Scientist: A phenylalanine on a helix of our target, a WGR domain-containing protein from Amycolatopsis, lies against both the sheet and the helix of an 84-residue minibinder.

The target is: MAPATAMIAHGWELHSTQDGSDKFYRVLVIDTVTLVNYGPRNTTGQFVAHCFAGVGDAVRTAQEKARILTNEKAAKGYRITRDFTEFPVDRSYAVLLAALGHGSHRANRIPARIRETIVARFRRAAAEQDTARAGASL

The starting binder is: RRPKRFLQIDIEIRPPGSDDDDDDDDDSSASSDSSSEYEVVVKMRVRNPDSGSPTELELPLRLSPEEAFDFIFFMVELVKELAQ

This is the structural model for those sequences.
């Protein structure tokens, strides 16, 4: 029984204005995922998601990654300009996008043919690892 | 039902063509192109603890900014299913 309708997210938004630059850096921890979004202010920017699964302490690993990234930016002169409070994140990513200031447009689903391709590739990679595991135990 | 501890999955979703460091300080990253779509490269490392060698997977995709956000959510759900 899993009340997975509400994942808790928290994190920070940092800014740098050194030497006339104007860029943001957002880091969020959502369960076992460290989500990073950064770029010049008023752009969508780039996204990096570090997902830790199947590791013994994946939640702590995701939290540690977020702290490391935040400390590295702080050492480079970024300042925290916004704290994200803990909030529920469910299947609707629109709430998270609005909290990041991107303006939620909708919860569009990825086209089915792209979804199926991705699932097949990831399942094949997982199966290859299971096969390697079984062979190694011989 | 699946082997539960086979996965160390590190998924990076970055525009292609930037050979910058990881998500470090990238003052040289002028990703303010006028393209309406991102080329997103998903890199995944999948490791079974007994194998020792991770499997790396790259998926070059063309996504709009809105699709990029939907993709992140989809990947989070997929990773959770694979880890079960």

Colleague: That is target F122. Every structure and outcome here is computed, with no binding measured. Each trial is compared with the parent sequence, the best binder so far.

Scientist: What do the binder replacements L57->I in strand 3, and M75->A and L82->Q in the helix, do?

Colleague: They are predicted to be harmless, and the parent sequence stays. Binder positions 57 and 75 lose contact with target F122, while Q82 keeps it. The contacts don't explain why the lost packing is tolerated.

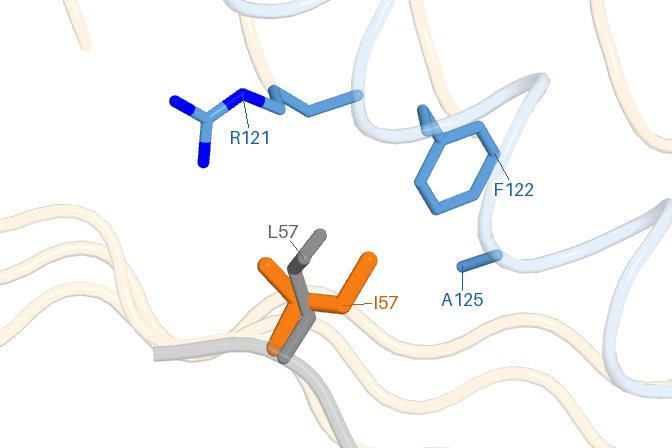
L57->I, with the old side chain gray, the new one orange, and target R121, F122 and A125 blue. Dashes in these pictures mark polar contacts in a single prediction; some don't hold up in repeat predictions, and the text doesn't count them.

Scientist: And I9->R with Y38->R, in strands 1 and 2?

Colleague: The pair is predicted to impair binding. I9 grazes target C51 and Y38 rests on target T44, but the variant cannot be placed reliably. Partly burying a charge may be costly at either position.

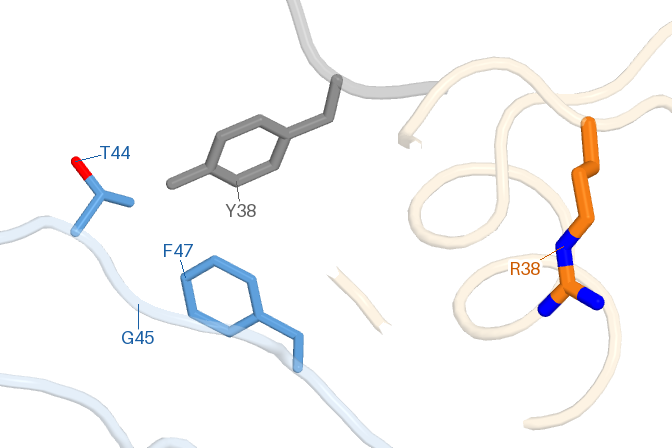
Y38->R on the parent's pose, with target T44, G45 and F47.

Scientist: What about D23->I and D24->Y in the acidic loop, with E58->W in strand 3?

Colleague: They are about level by the score and aren't kept. Position 23 trades a hydrogen bond to target H50 for packing against target V48, and Y24 now meets H50. Position 58 still only skims target R121.

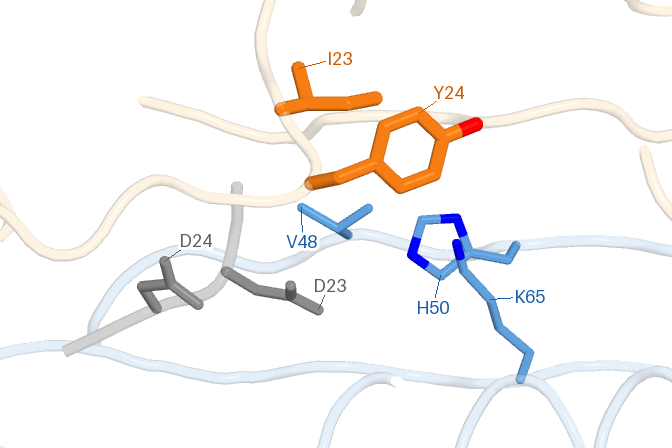
D24->Y and D23->I in the new pose, with target V48, H50 and K65.

Scientist: I13->E in strand 1 and F74->E in the helix?

Colleague: This trial is predicted to be harmful, and gives no dependable pose. I13 only brushes target F47, but F74 sits among target I110, R115, I118 and V119. That largely nonpolar patch probably suits a carboxylate poorly, though neither replacement is isolated.

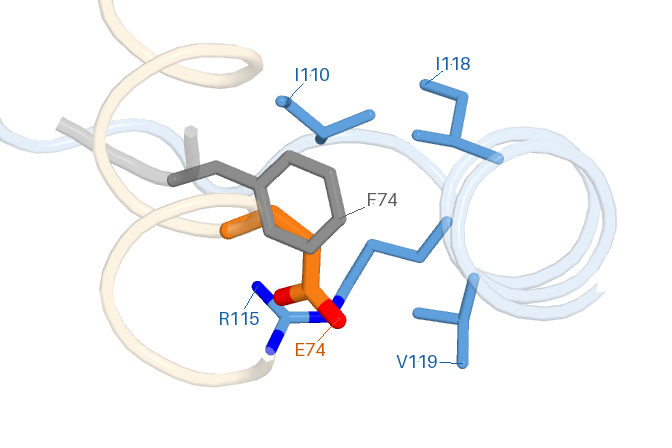
F74->E on the parent's pose, with target I110, R115, I118 and V119.

Scientist: How does the loop replacement D50->A fare?

Colleague: It is predicted to be neutral and isn't kept. A salt bridge to target R133 disappears, while binder D70 and E81 gain bridges to target R109 and R123, perhaps compensating.

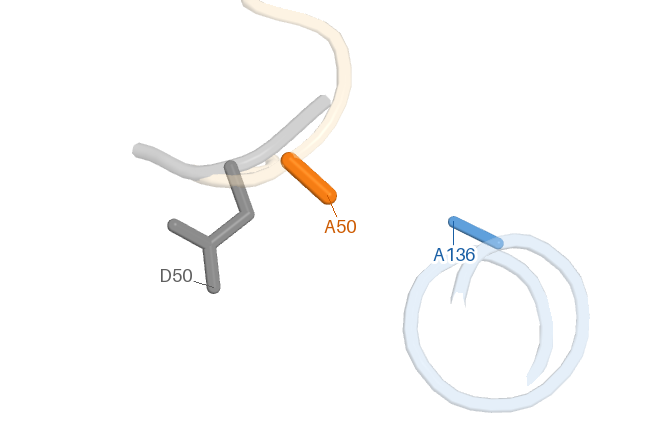
D50->A in the new pose, with target A136.

Scientist: And L59->D, in strand 3?

Colleague: It is inferior by the score. L59 lies against target I118 and R121, and the variant has no trustworthy placement. Aspartate is shorter and costly to strip of water, so this spot seems to need nonpolar packing despite the nearby arginine.

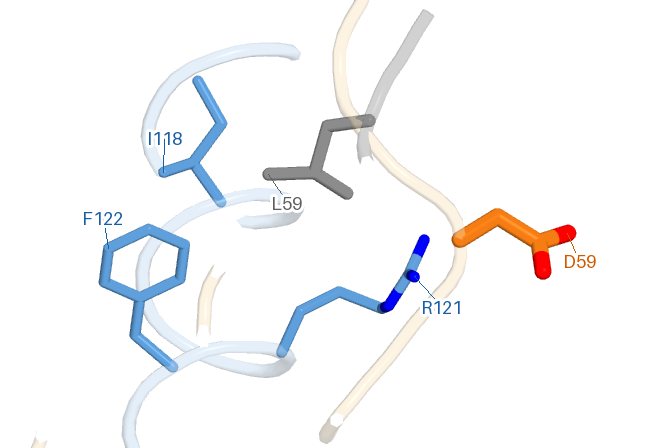
L59->D on the parent's pose, with target I118, R121 and F122.

Scientist: What of D26->G in the acidic loop, with E66->P and F71->L in the helix?

Colleague: They are predicted to improve binding greatly, and all enter the parent sequence. G26 has no lasting contact, position 66 leaves target H105 to graze target R109, and L71 keeps target I110 but loses I118. The binder shifts, and its E81 pairs with target R123. Proline often suits the start of a helix, and a smaller side chain at 71 may allow reseating, but the credit cannot be divided.

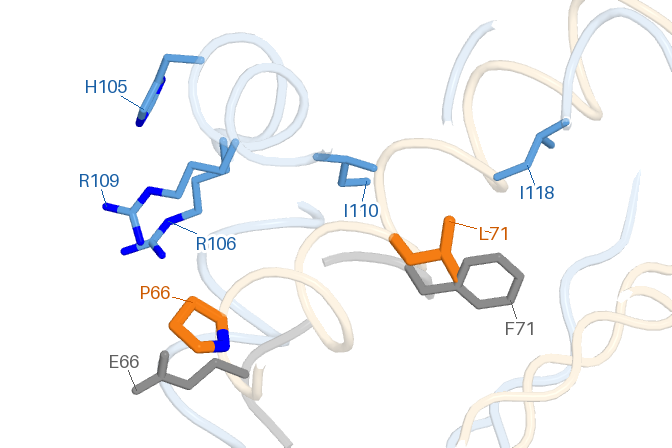
E66->P and F71->L, with target H105, R106, R109, I110 and I118.

Scientist: F6->P in strand 1 and F73->A in the helix?

Colleague: They are probably inferior by the score. Position 6 loses its packing against target V55, while position 73 keeps target A99 but loses L100 and S104. Proline lacks a backbone NH and might also disturb the strand.

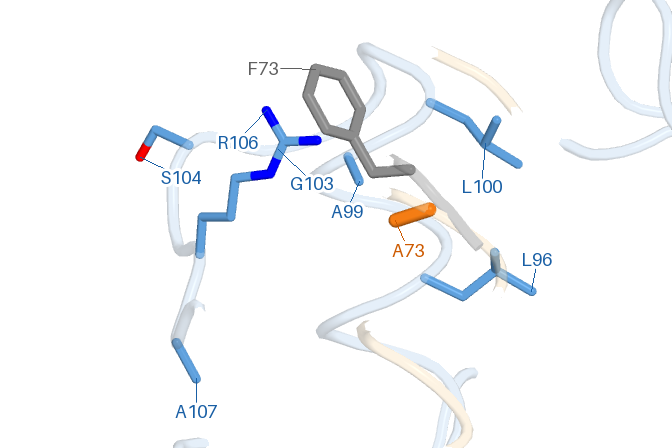
F73->A, with target L96, A99, L100 and S104.

Scientist: What does V46->A do in strand 2?

Colleague: It is predicted to be harmful, with some doubt. Valine covers target A125, A126 and Q129, with a backbone hydrogen bond to Q129. Alanine hardly reaches Q129, suggesting that the extra bulk is useful against these small alanines.

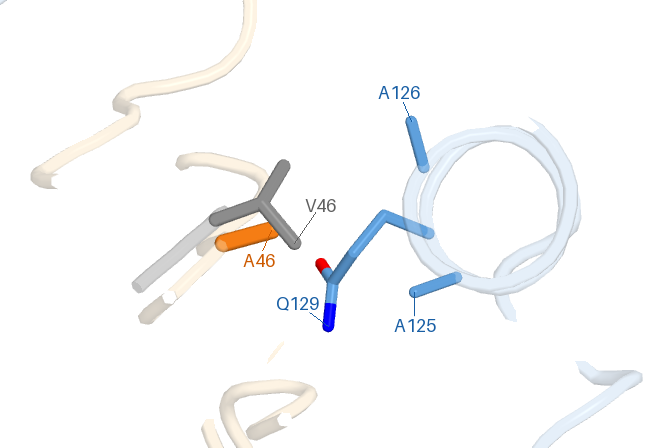
V46->A, with target A125, A126 and Q129.

Scientist: And V42->P in strand 2, with L57->E?

Colleague: The pair is predicted to impair binding severely. Both positions lose target F122 and the binder moves, although E57 forms salt bridges with target R121 and R124. Those apparently cannot make up for lost packing, a proline-distorted strand, or both.

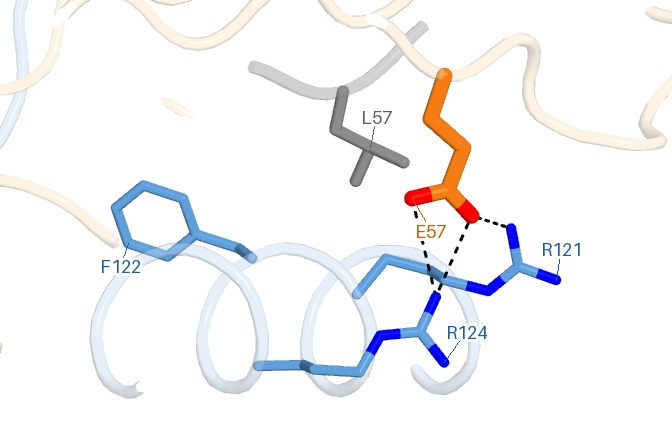
L57->E, with target R121, F122 and R124.

Scientist: What about L57->T?

Colleague: It is predicted to be helpful and joins the parent sequence. Threonine keeps leucine's contacts with target R121 and F122, while new hydrogen bonds link binder R5 to target A126 and binder E58 to target R121. Its preference for strands may help, although isoleucine, also beta-branched, brings no gain in its combined trial.

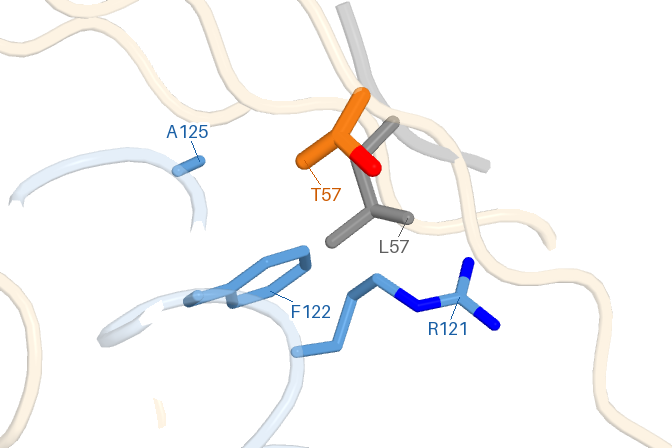
L57->T, with target R121, F122 and A125.

Scientist: R5->T, just before strand 1, and F69->W in the helix?

Colleague: They are far inferior by the score. T5 loses arginine's hydrogen bonds to target V55 and A126 and its salt bridge to target D130. W69 keeps target F47 and adds L97 and L100 in a shifted pose. Either the lost polar links or the larger ring could be responsible.

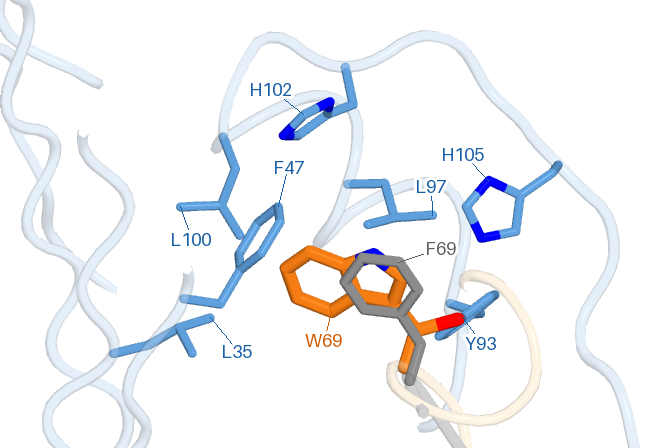
F69->W, with target F47, L97 and L100.

Scientist: How about P54->L in a loop, with T57->D and F73->W?

Colleague: This trial is predicted to impair binding. Position 54 still only skims target Q129. D57 gains a salt bridge to target R121 but loses F122, as glutamate does. Position 73 swaps target A99 and L100 for M7, R91 and Y93. The recurring loss of F122 is suggestive, though not isolated.

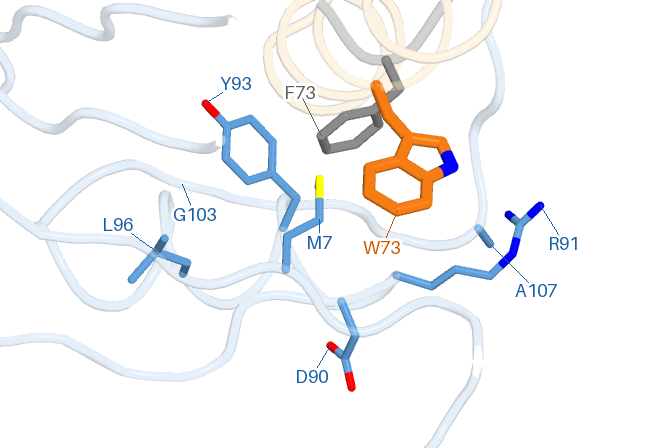
F73->W, with target M7, R91 and Y93.

Scientist: And L7->V in strand 1, with F74->L?

Colleague: The pair is superior by the score and is carried forward. V7 preserves the backbone hydrogen bond with target A53. L74 keeps target R115 and exchanges I118 and V119 for I110, while binder F6 and V79 gain contact with target F52. The smaller nonpolar side chains may together allow a closer fit.

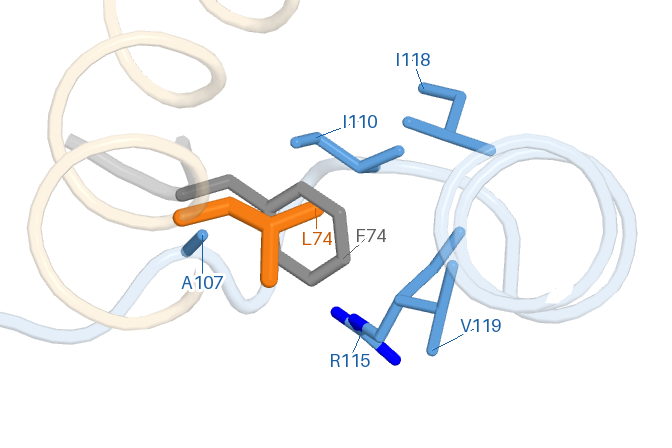
F74->L, with target I110, R115, I118 and V119.

Scientist: What do R5->Y and D24->G do?

Colleague: They are predicted to be harmful. Y5 keeps the backbone bond to target V55, but loses the one to target A126 and replaces the salt bridge to target D130 with a hydrogen bond. G24 gives up salt bridges to target K23 and K76. Lost charge pairing at either site could explain it.

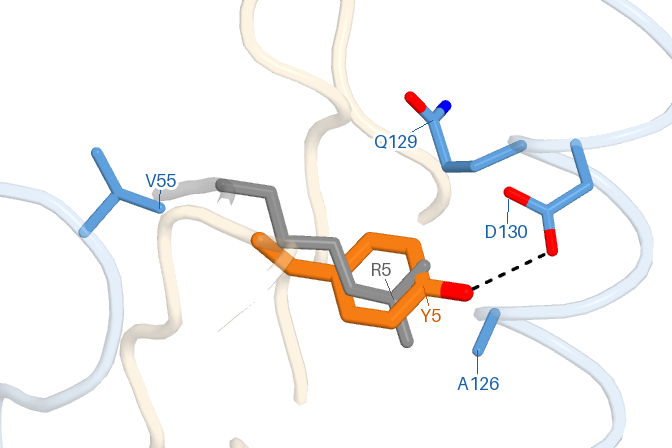
R5->Y, with target V55, A126, Q129 and D130.

Scientist: Q8->L in strand 1, S34->D in a loop and D70->A in the helix?

Colleague: They are predicted to be very harmful, leaving the binder's placement uncertain. In the parent sequence, Q8 rests on target F52, S34 has no regular partner, and D70 meets target A107 and I110 while pairing with R109. Losing that salt bridge is one plausible cause.

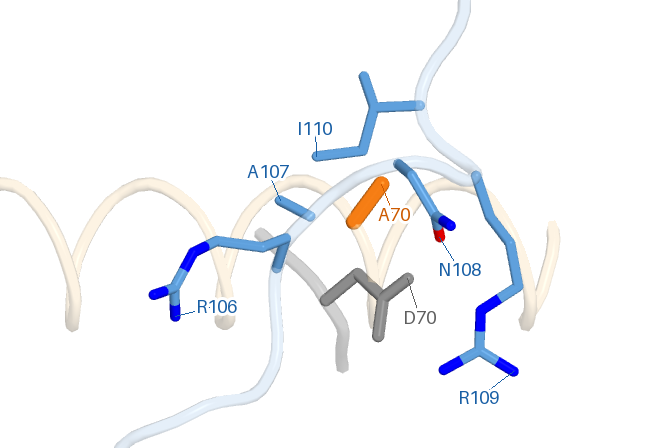
D70->A on the parent's pose, with target A107, R109 and I110.

Scientist: And S34->D alone?

Colleague: It is predicted to be harmless and isn't kept. Neither serine nor aspartate holds a target contact, which points to Q8->L, D70->A or both in the previous trial.

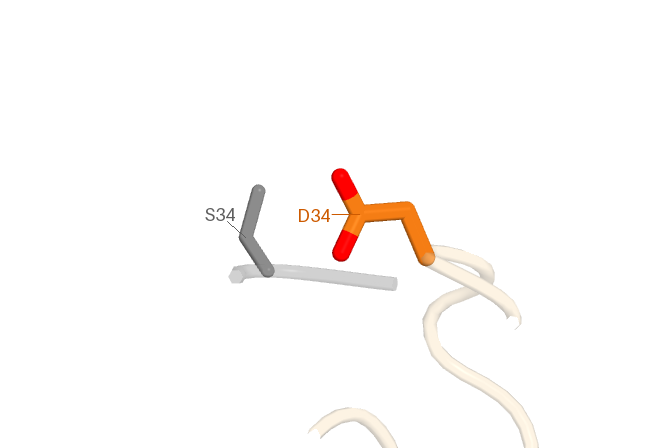
S34->D in the new pose, with no target residue close enough to draw.

Scientist: What about F73->A with M75->A?

Colleague: They are about even by the score, so the parent sequence stays. A73 still meets target A99, while position 75 loses target I118 and F122, again without evident cost. This hints that F6->P is the likelier problem in the earlier trial with F73->A.

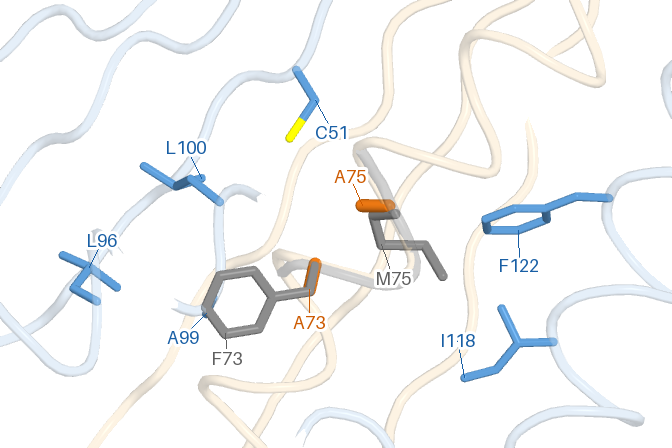
F73->A and M75->A, with target C51, A99, I118 and F122.

Scientist: Which design is best overall?

Colleague: The one carrying L7->V, D26->G, L57->T, E66->P, F71->L and F74->L. It is far superior to the start by the score, with a confidently predicted interface.

Its sequence is: RRPKRFVQIDIEIRPPGSDDDDDDDGDSSASSDSSSEYEVVVKMRVRNPDSGSPTETELPLRLSPPEAFDLIFLMVELVKELAQ

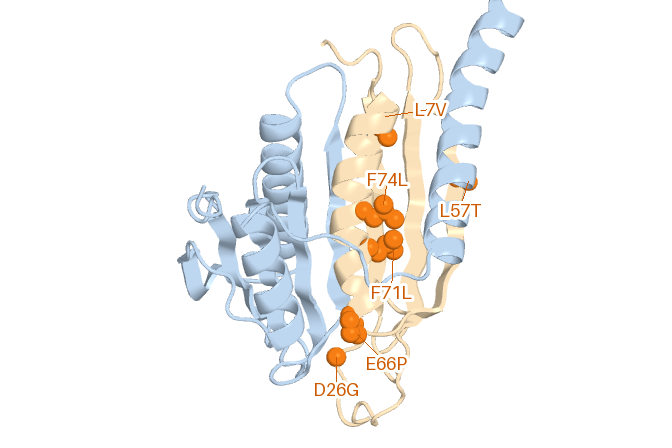
The final complex, with the target pale blue, the binder pale orange and the changed side chains as orange spheres.

Scientist: So what does this target want from a binder?

Colleague: The predictions favor a strand whose backbone, at binder positions 7, 9, 11 and 13, pairs with target A53, C51, A49 and F47. They favor nonpolar cover along the target's F122 helix, from binder V42, M44, V46, L59 and L78, with threonine at 57. Leucines at 71 and 74 against target I110, and proline at 66, are favored as parts of combinations. Around this core, binder R5, D24, D70 and E81 meet opposite charges, while large side chains at 73 and 75 appear dispensable.

They disfavor aspartate at 59 and probably alanine at 46. On the weaker evidence of combined replacements, they also disfavor acids at 57 or 74, prolines within strands, and giving up R5 or D70.